The target is a bacterial BolA family transcriptional regulator.

Target sequence: MTTAERIETILKERLHPAHLELRDESDRHKGHPGAASGGGHFNIFIVSAAFEGRSVLEQHRMVNEALRDLFGPDIHALALKTVPLSQWSSHSDAGPR

Starting nanobody, numbered sequentially along the chain: QVQLAESGGGLVQPGGSLRLSCSASGGSLFLYDVGWYRQAPGKQRELVASIDRFPDGRTNYADSVKGRFTISRDNVEKRVYLEMNNLKPEDTAVYYCNAKQLRRDYWGQGTQVTVSS

Structure prediction before any mutation:
């Protein structure tokens, strides 16, 4: 199981996202000391009802806590865009109503 | 339902600069992949620059505008800009803002940019 797959599994279990996108940017960071240690760089776009009523800092903390056991050997750096579900626009498969 | 509005077009001399702005009503550009396209008369619409919705905001540019144009996103003002420098007559076109998310693809009405002495 890749680090990306492990991240997705953990976030789905802990935060129940309505939408989750993950980009592995580790190859763009080759040659950094962190890359030599094996940790990767990941960008995450995540929408969850769990973020409602929380500051962006608290939302990021929730993600970091969910993934905390992966930091070091698996994750060197993590960039986050967290979105409360109420801010996620419905794409108009809903029709005219 | 998202509606896009472009502004900042106009007439400028060769070598001049313009800054285009795209805003949305009924939604936030923060959640979208955003692109600037252009179409000159009798030509196909072409991508000029794009910025994705990920935290790093990965950008792409057409070869013809690299080094002269810069796309950027202001997440506080919820706008996307196209800064156009060293404009040339071949940059003359209607410029369109486009926002994409999953199954949806929104376009603005366009803003005219004319580069002429």
């Amino acid at each position: 199981m890749t680090t990306a797959e492990r991240i997705e599994t953990i976030l789905k279990e802990r935060l129940h996202p309505a939408h989750l996108e993950l980009r592995d940017e580790s190859d763009r960071h080759k040659g950094h000391p962190g890359a030599a240690s094996g940790g990767g760089h990941f960008n995450i776009f995540i929408v969850s009802a769990a973020f409602e009523g929380r500051s962006v800092l608290e939302q990021h903390r929730m993600v970091n806590e969910a993934l905390r056991d992966l930091f070091g050997p698996d994750i060197h750096a993590l960039a986050l865009k967290t979105v409360p579900l109420s801010q996620w626009s419905s794409h108009s498969d809903a029709g005219p109503r | 339902q998202v509606q896009l509005a472009e502004s900042g077009g106009g007439l400028v001399q060769p070598g001049g600069s313009l800054r285009l702005s795209c805003s949305a009503s009924g939604g936030s550009l923060f959640l979208y992949d955003v692109g600037w396209y252009r179409q000159a008369p009798g030509k196909q619409r072409e991508l000029v620059a794009s910025i994705d919705r990920f935290p790093d905001g990965r950008t792409n540019y057409a070869d013809s505008v690299k080094g002269r144009f810069t796309i950027s996103r202001d997440n506080v003002e919820k706008r996307v800009y196209l800064e156009m420098n060293n404009l040339k007559p071949e940059d003359t076109a209607v410029y369109y803002c486009n926002a994409k998310q999953l199954r949806r693809d929104y376009w603005g009405q366009g803003t005219q940019v004319t580069v002429s002495s």

Every structure here is computed, and every binding outcome is a prediction drawn from a modelled interface, not a measurement.

What is the predicted effect of S28L on binding? Improvement. The binder's S28, in CDR1, has no steady contact with the target. Leucine there rests against target Q87, and the residue also forms a backbone hydrogen bond with target H91. A longer side chain plausibly helps this part of the loop settle against the target, though the gain cannot be assigned to either contact alone. The S28L variant becomes the incumbent, the best design so far and the basis for the next replacement.

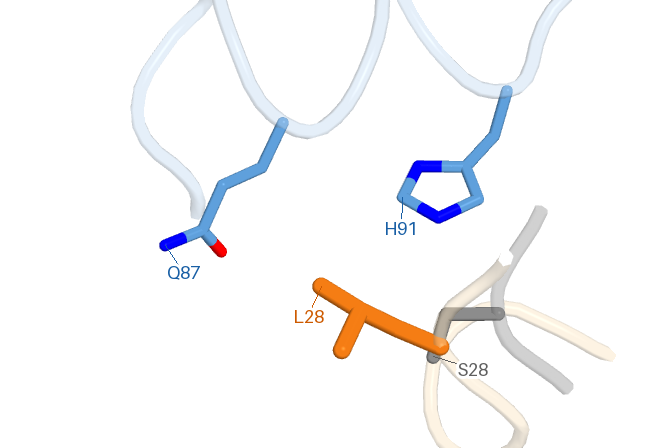
S28L is shown with target Q87 and H91, with the old side chain in gray, the new one in orange and the target's residues in blue. Throughout, dashed lines are the polar contacts of just the one model drawn; the text counts only contacts that most of the models share.

Would the F54W variant be preferred over the incumbent for engaging the target? No, the incumbent is predicted to bind far better. The binder's F54, in CDR2, lies on the target's strands against E21, R23 and N43. Tryptophan keeps these contacts and also reaches target L22 and F45, but its neighbours suffer. Binder P55 loses target I44, binder D56 loses its backbone hydrogen bond to target N43, and binder R58 no longer rests on target R23. The larger ring probably pushes the rest of the loop out of place, so F54 stays.

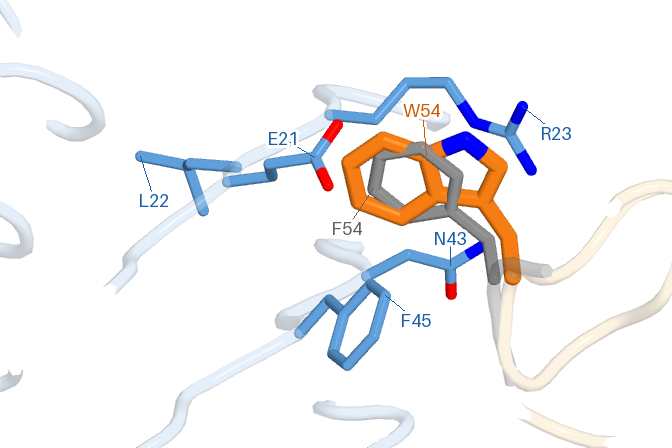
F54W is shown with target E21, L22, R23, N43 and F45.

Does the variant with both L31V and L102P gain or lose predicted affinity? It gains affinity. In CDR1, the binder's L31 sits against target F45, V83 and H91, while valine keeps F45 and V83 and meets W88 in place of H91. A compact, branched side chain may fit this hydrophobic patch more snugly. In CDR3, the binder's L102 only grazes target H19 and W88, and proline only grazes H19. The replacements arrive together, so this comparison cannot divide the credit. Both join the incumbent.

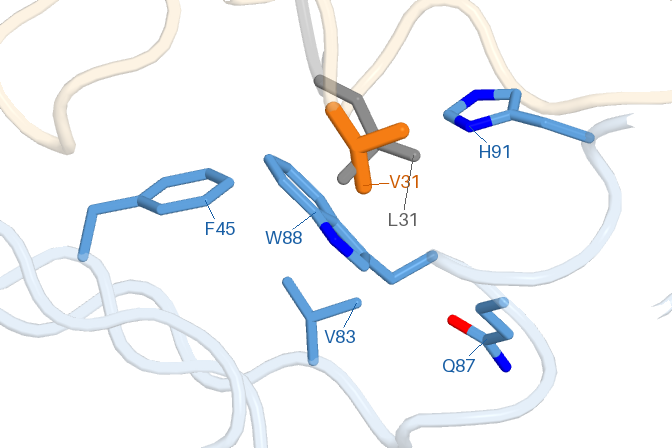
L31V is shown with target F45, V83, Q87, W88 and H91.

Is predicted binding preserved in the Q101A variant? No, it is reduced. The binder's Q101, in CDR3, lies against the ring of target W88, whereas alanine leaves that ring and only brushes target H91. CDR1 rearranges too: binder G26 gains a backbone hydrogen bond to target H91, binder Y32 meets target W88 and bonds to the backbone of target S92, and binder L28 loses target Q87. The new contacts apparently do not make up for those lost, and Q101 is kept.

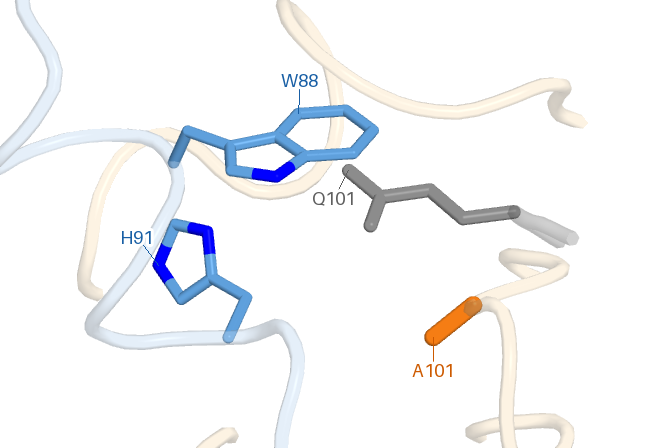
Q101A is shown with target W88 and H91.

Is D56K predicted to improve binding, or is it a liability? Neither; it is about neutral. The binder's D56, in CDR2, forms a salt bridge with target R23 and touches target N43, but it also sits near the like charge of target E25. Lysine gives up both charge interactions, keeps the backbone hydrogen bond to N43 and leans on target A79, while binder F54 gains contact with target F45. Gains and losses seem to cancel, suggesting that this salt bridge is dispensable. The incumbent is unchanged.

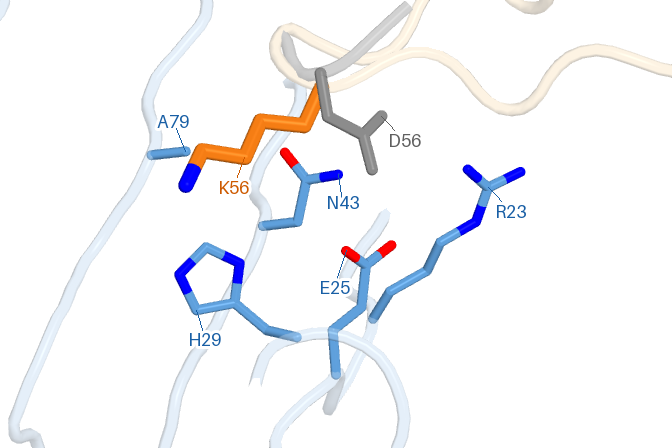
D56K is shown with target R23, E25, H29, N43 and A79.

What verdict describes the predicted effect of R104I together with Y106R? Negligible. Both positions are in the binder's CDR3. R104 makes only glancing contact with target S92 and D93, and isoleucine is just as loosely placed beside target S89. Neither tyrosine nor arginine at binder position 106 has a steady partner. These side chains probably lie too far toward the edge of the interface to matter much, and neither replacement is carried forward.

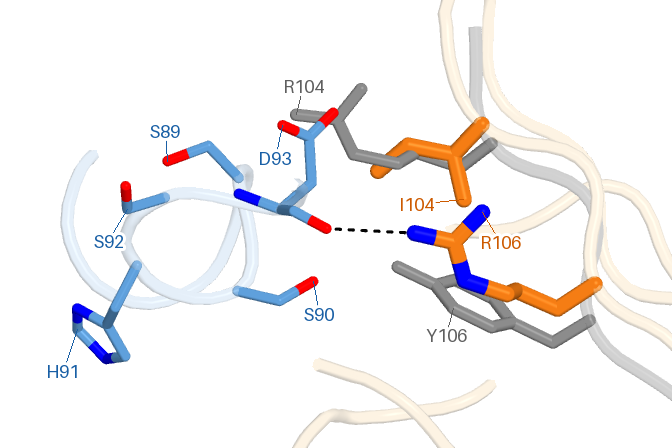
R104I and Y106R are shown with target S89, S90, H91, S92 and D93.

Would the D56E variant be favored over the incumbent? Yes, it is predicted to bind better. Like lysine, glutamate at this CDR2 position gives up the salt bridge with target R23, escapes the like charge of target E25, keeps the backbone hydrogen bond to target N43 and rests on target A79. It also forms a hydrogen bond with target H41. Elsewhere, binder F54 gains target F45 and binder P102 settles against target W88.

Since lysine makes many of the same changes without benefit, the bond to H41 is a likely source of the gain, perhaps helped by the P102 contact. Glutamate is one carbon longer than aspartate, which may be what brings its carboxylate within reach. D56E enters the incumbent.

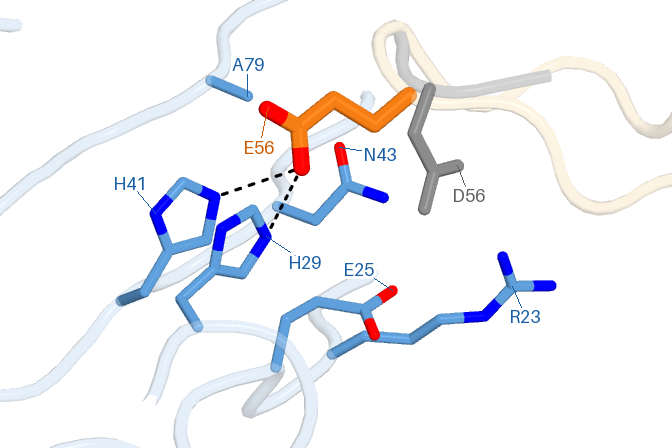
D56E is shown with target R23, E25, H29, H41, N43 and A79.

Does the P102F variant gain or lose affinity for the target? Neither; predicted affinity is about the same. The binder's P102, in CDR3, lies against target W88, and phenylalanine keeps that contact while extending to target H19. Both side chains offer a nonpolar ring to the tryptophan, which may be all this spot can use. Reaching H19 brings no evident benefit, and P102 remains.

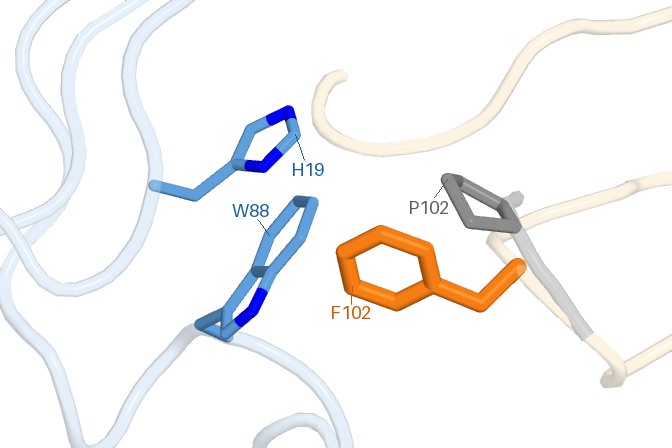
P102F is shown with target H19 and W88.

Does predicted binding hold up in the F54M variant? Yes, it is essentially preserved. The binder's F54 now touches target E21, L22, R23, N43 and F45. Methionine covers nearly the same surface, trading L22 for I44. An aromatic ring therefore seems unnecessary here: a flexible hydrophobic side chain of similar size can fill the space without the disruption that tryptophan causes. With no clear gain, the incumbent keeps F54.

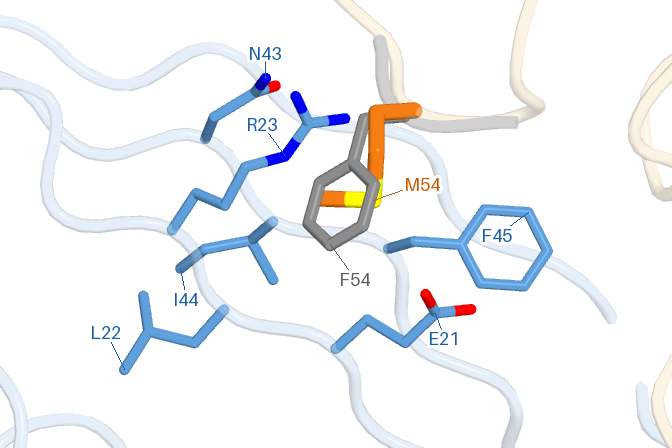
F54M is shown with target E21, L22, R23, N43, I44 and F45.

Is Q101E expected to help binding or to hinder it? It is a predicted liability. Glutamate has almost the shape of the binder's glutamine, yet it leaves target W88 and only skims target H91 and S92. The neighbouring binder P102 loses W88 as well. A carboxylate is costly to shield from water and is probably a poorer partner for the tryptophan ring than a neutral amide. Taken with the alanine result, this suggests that the position needs both reach and a lack of negative charge. Q101 stays.

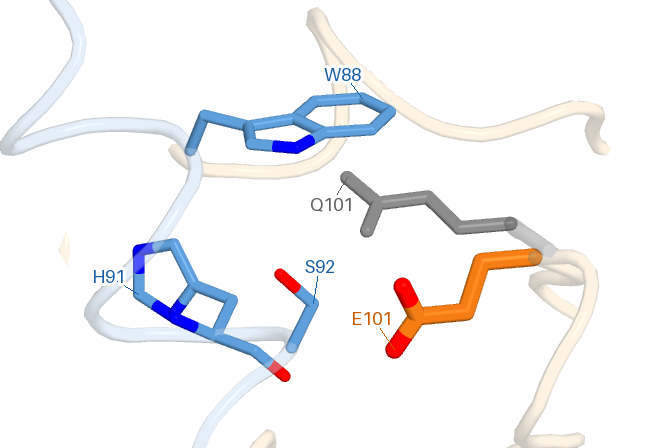
Q101E is shown with target W88, H91 and S92.

What change in binding is predicted for L28K? None. The binder's L28, in CDR1, rests on target Q87, while lysine has no steady target contact. Losing Q87 thus costs little, so that contact alone is unlikely to explain leucine's earlier advantage over serine. The contacts do not reveal why lysine does as well. The incumbent retains L28.

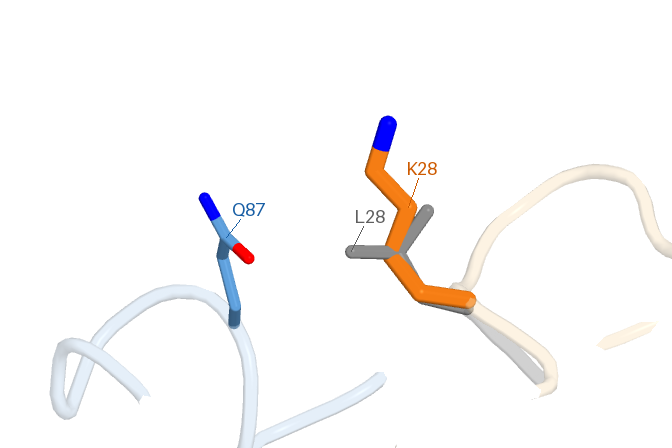
L28K is shown with target Q87.

Would the F54R variant be chosen over the incumbent for engaging the target? No, the incumbent is predicted to bind far better. Phenylalanine at this CDR2 position covers target E21, L22, R23, N43 and F45. With arginine, the model cannot place the nanobody with confidence, so there are no new contacts to interpret. Burying a positive charge beside target R23 is plausibly unfavorable, even with the acidic E21 nearby. F54 is kept.

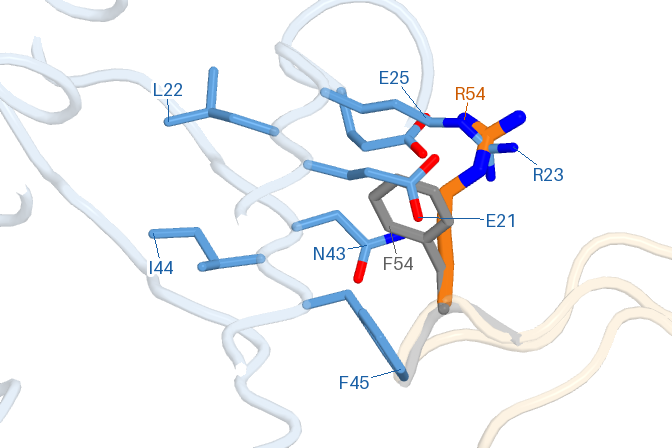
F54R is shown laid onto the earlier design's pose, with target E21, L22, R23, E25, N43, I44 and F45.

Is the R104K variant predicted to gain or lose affinity? Neither; it stays about level. The binder's R104, in CDR3, now just brushes target S89 and S90. Lysine keeps the positive charge and forms a hydrogen bond to the backbone of target W88, while binder V31 loses its contact with W88. The two changes may offset each other, or both may be minor. R104 remains in the incumbent.

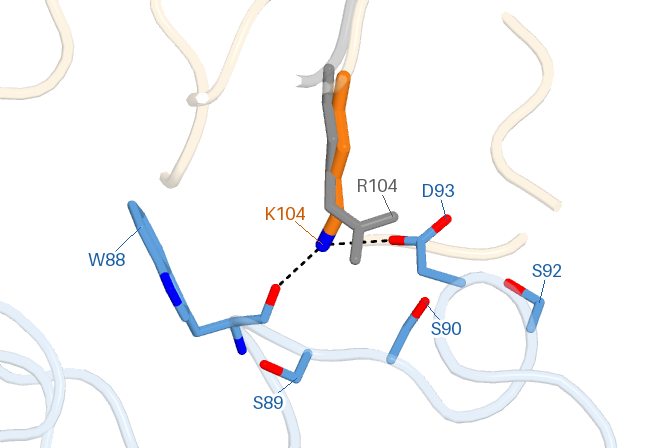
R104K is shown with target W88, S89, S90, S92 and D93.

Is predicted binding maintained in the V31L variant? No, it is reduced. Restoring leucine at this CDR1 position keeps target F45 and V83 but gives up target W88. Binder L28 also loses target Q87, binder F54 loses target F45, and binder P102 loses target W88. A new salt bridge between binder R104 and target D93 does not compensate.

Because contacts are lost in all three loops, the larger side chain probably disturbs how the whole nanobody sits. This reversal isolates position 31 and supports a role for valine in the earlier paired gain, without settling what L102P contributes. V31 stays.

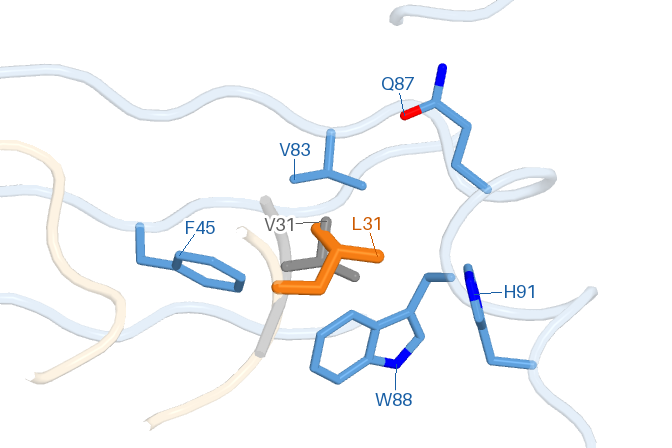
V31L is shown with target F45, V83, Q87, W88 and H91.

Does F54P improve predicted binding, or is it a liability? It is a large liability. The binder's phenylalanine spans the target's strands from E21 and R23 to N43 and F45, and with proline no reliable binding arrangement emerges. Proline is probably too short to cover that surface, and next to the binder's P55 it may also force CDR2 into an unsuitable shape. The incumbent keeps F54.

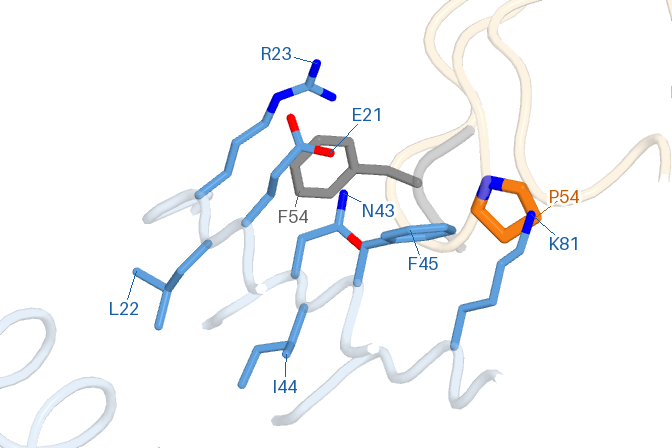
F54P is shown laid onto the earlier design's pose, with target E21, L22, R23, N43, I44, F45 and K81.

What verdict sums up the predicted effect of R104Y? Neutral. The binder's arginine makes only light contact with target S89 and S90, and tyrosine makes similarly light contact with target H91, S92 and D93. Charged, aliphatic and aromatic side chains all fare alike at this CDR3 position, which suggests that it contributes little. The replacement is not adopted.

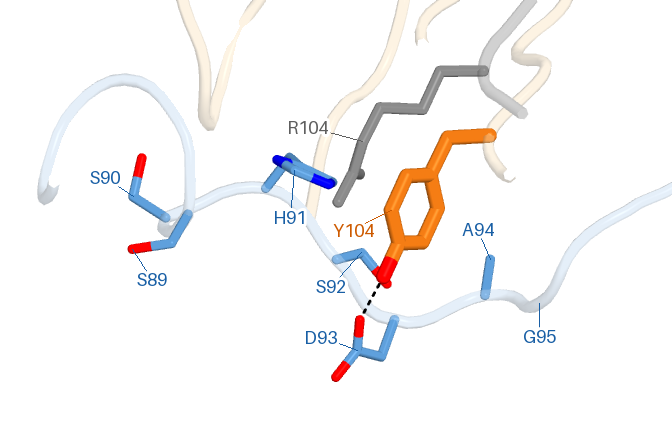
R104Y is shown with target S89, S90, H91, S92, D93, A94 and G95.

The best design overall carries S28L, L31V, D56E and L102P. It has a confidently modelled interface and is predicted to bind far better than the starting nanobody.

Final sequence: QVQLAESGGGLVQPGGSLRLSCSASGGLLFVYDVGWYRQAPGKQRELVASIDRFPEGRTNYADSVKGRFTISRDNVEKRVYLEMNNLKPEDTAVYYCNAKQPRRDYWGQGTQVTVSS

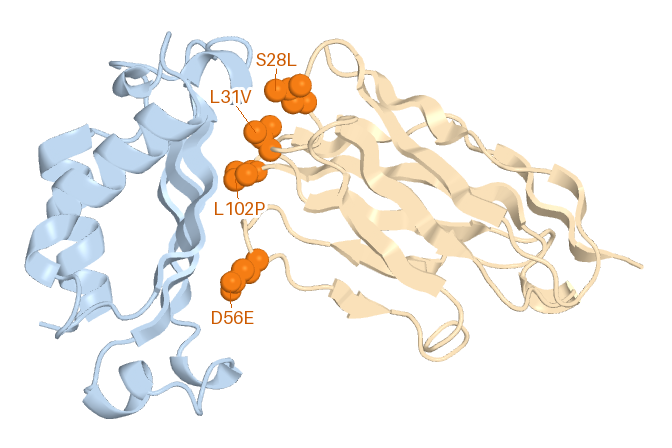
The whole final complex is shown with the target in pale blue, the binder in pale orange and the side chains that differ from the start as orange spheres.

The predictions favor a binder that lays CDR2 across the target's strands while CDR1 and CDR3 gather around target W88. Binder position 54 is the most sensitive one tested and calls for a medium-sized hydrophobic side chain, phenylalanine or methionine. Glutamate is preferred at binder position 56, where it reaches target H41. Around these, binder D52, R53 and R58 form salt bridges with target R23, E21 and E25 respectively, binder P55 rests on the strands, and binder F30 meets target K81, though none of these is tested by replacement.

Near W88, the predictions favor compact valine at binder position 31 and neutral glutamine at 101. Proline and phenylalanine serve equally at 102, leucine improves on serine at 28 with lysine doing about as well, and 104 tolerates varied chemistry. They argue against tryptophan, arginine or proline at 54, leucine at 31, and alanine or glutamate at 101. An added contact is worth little in these models if it comes at the expense of the neighbouring residues' fit.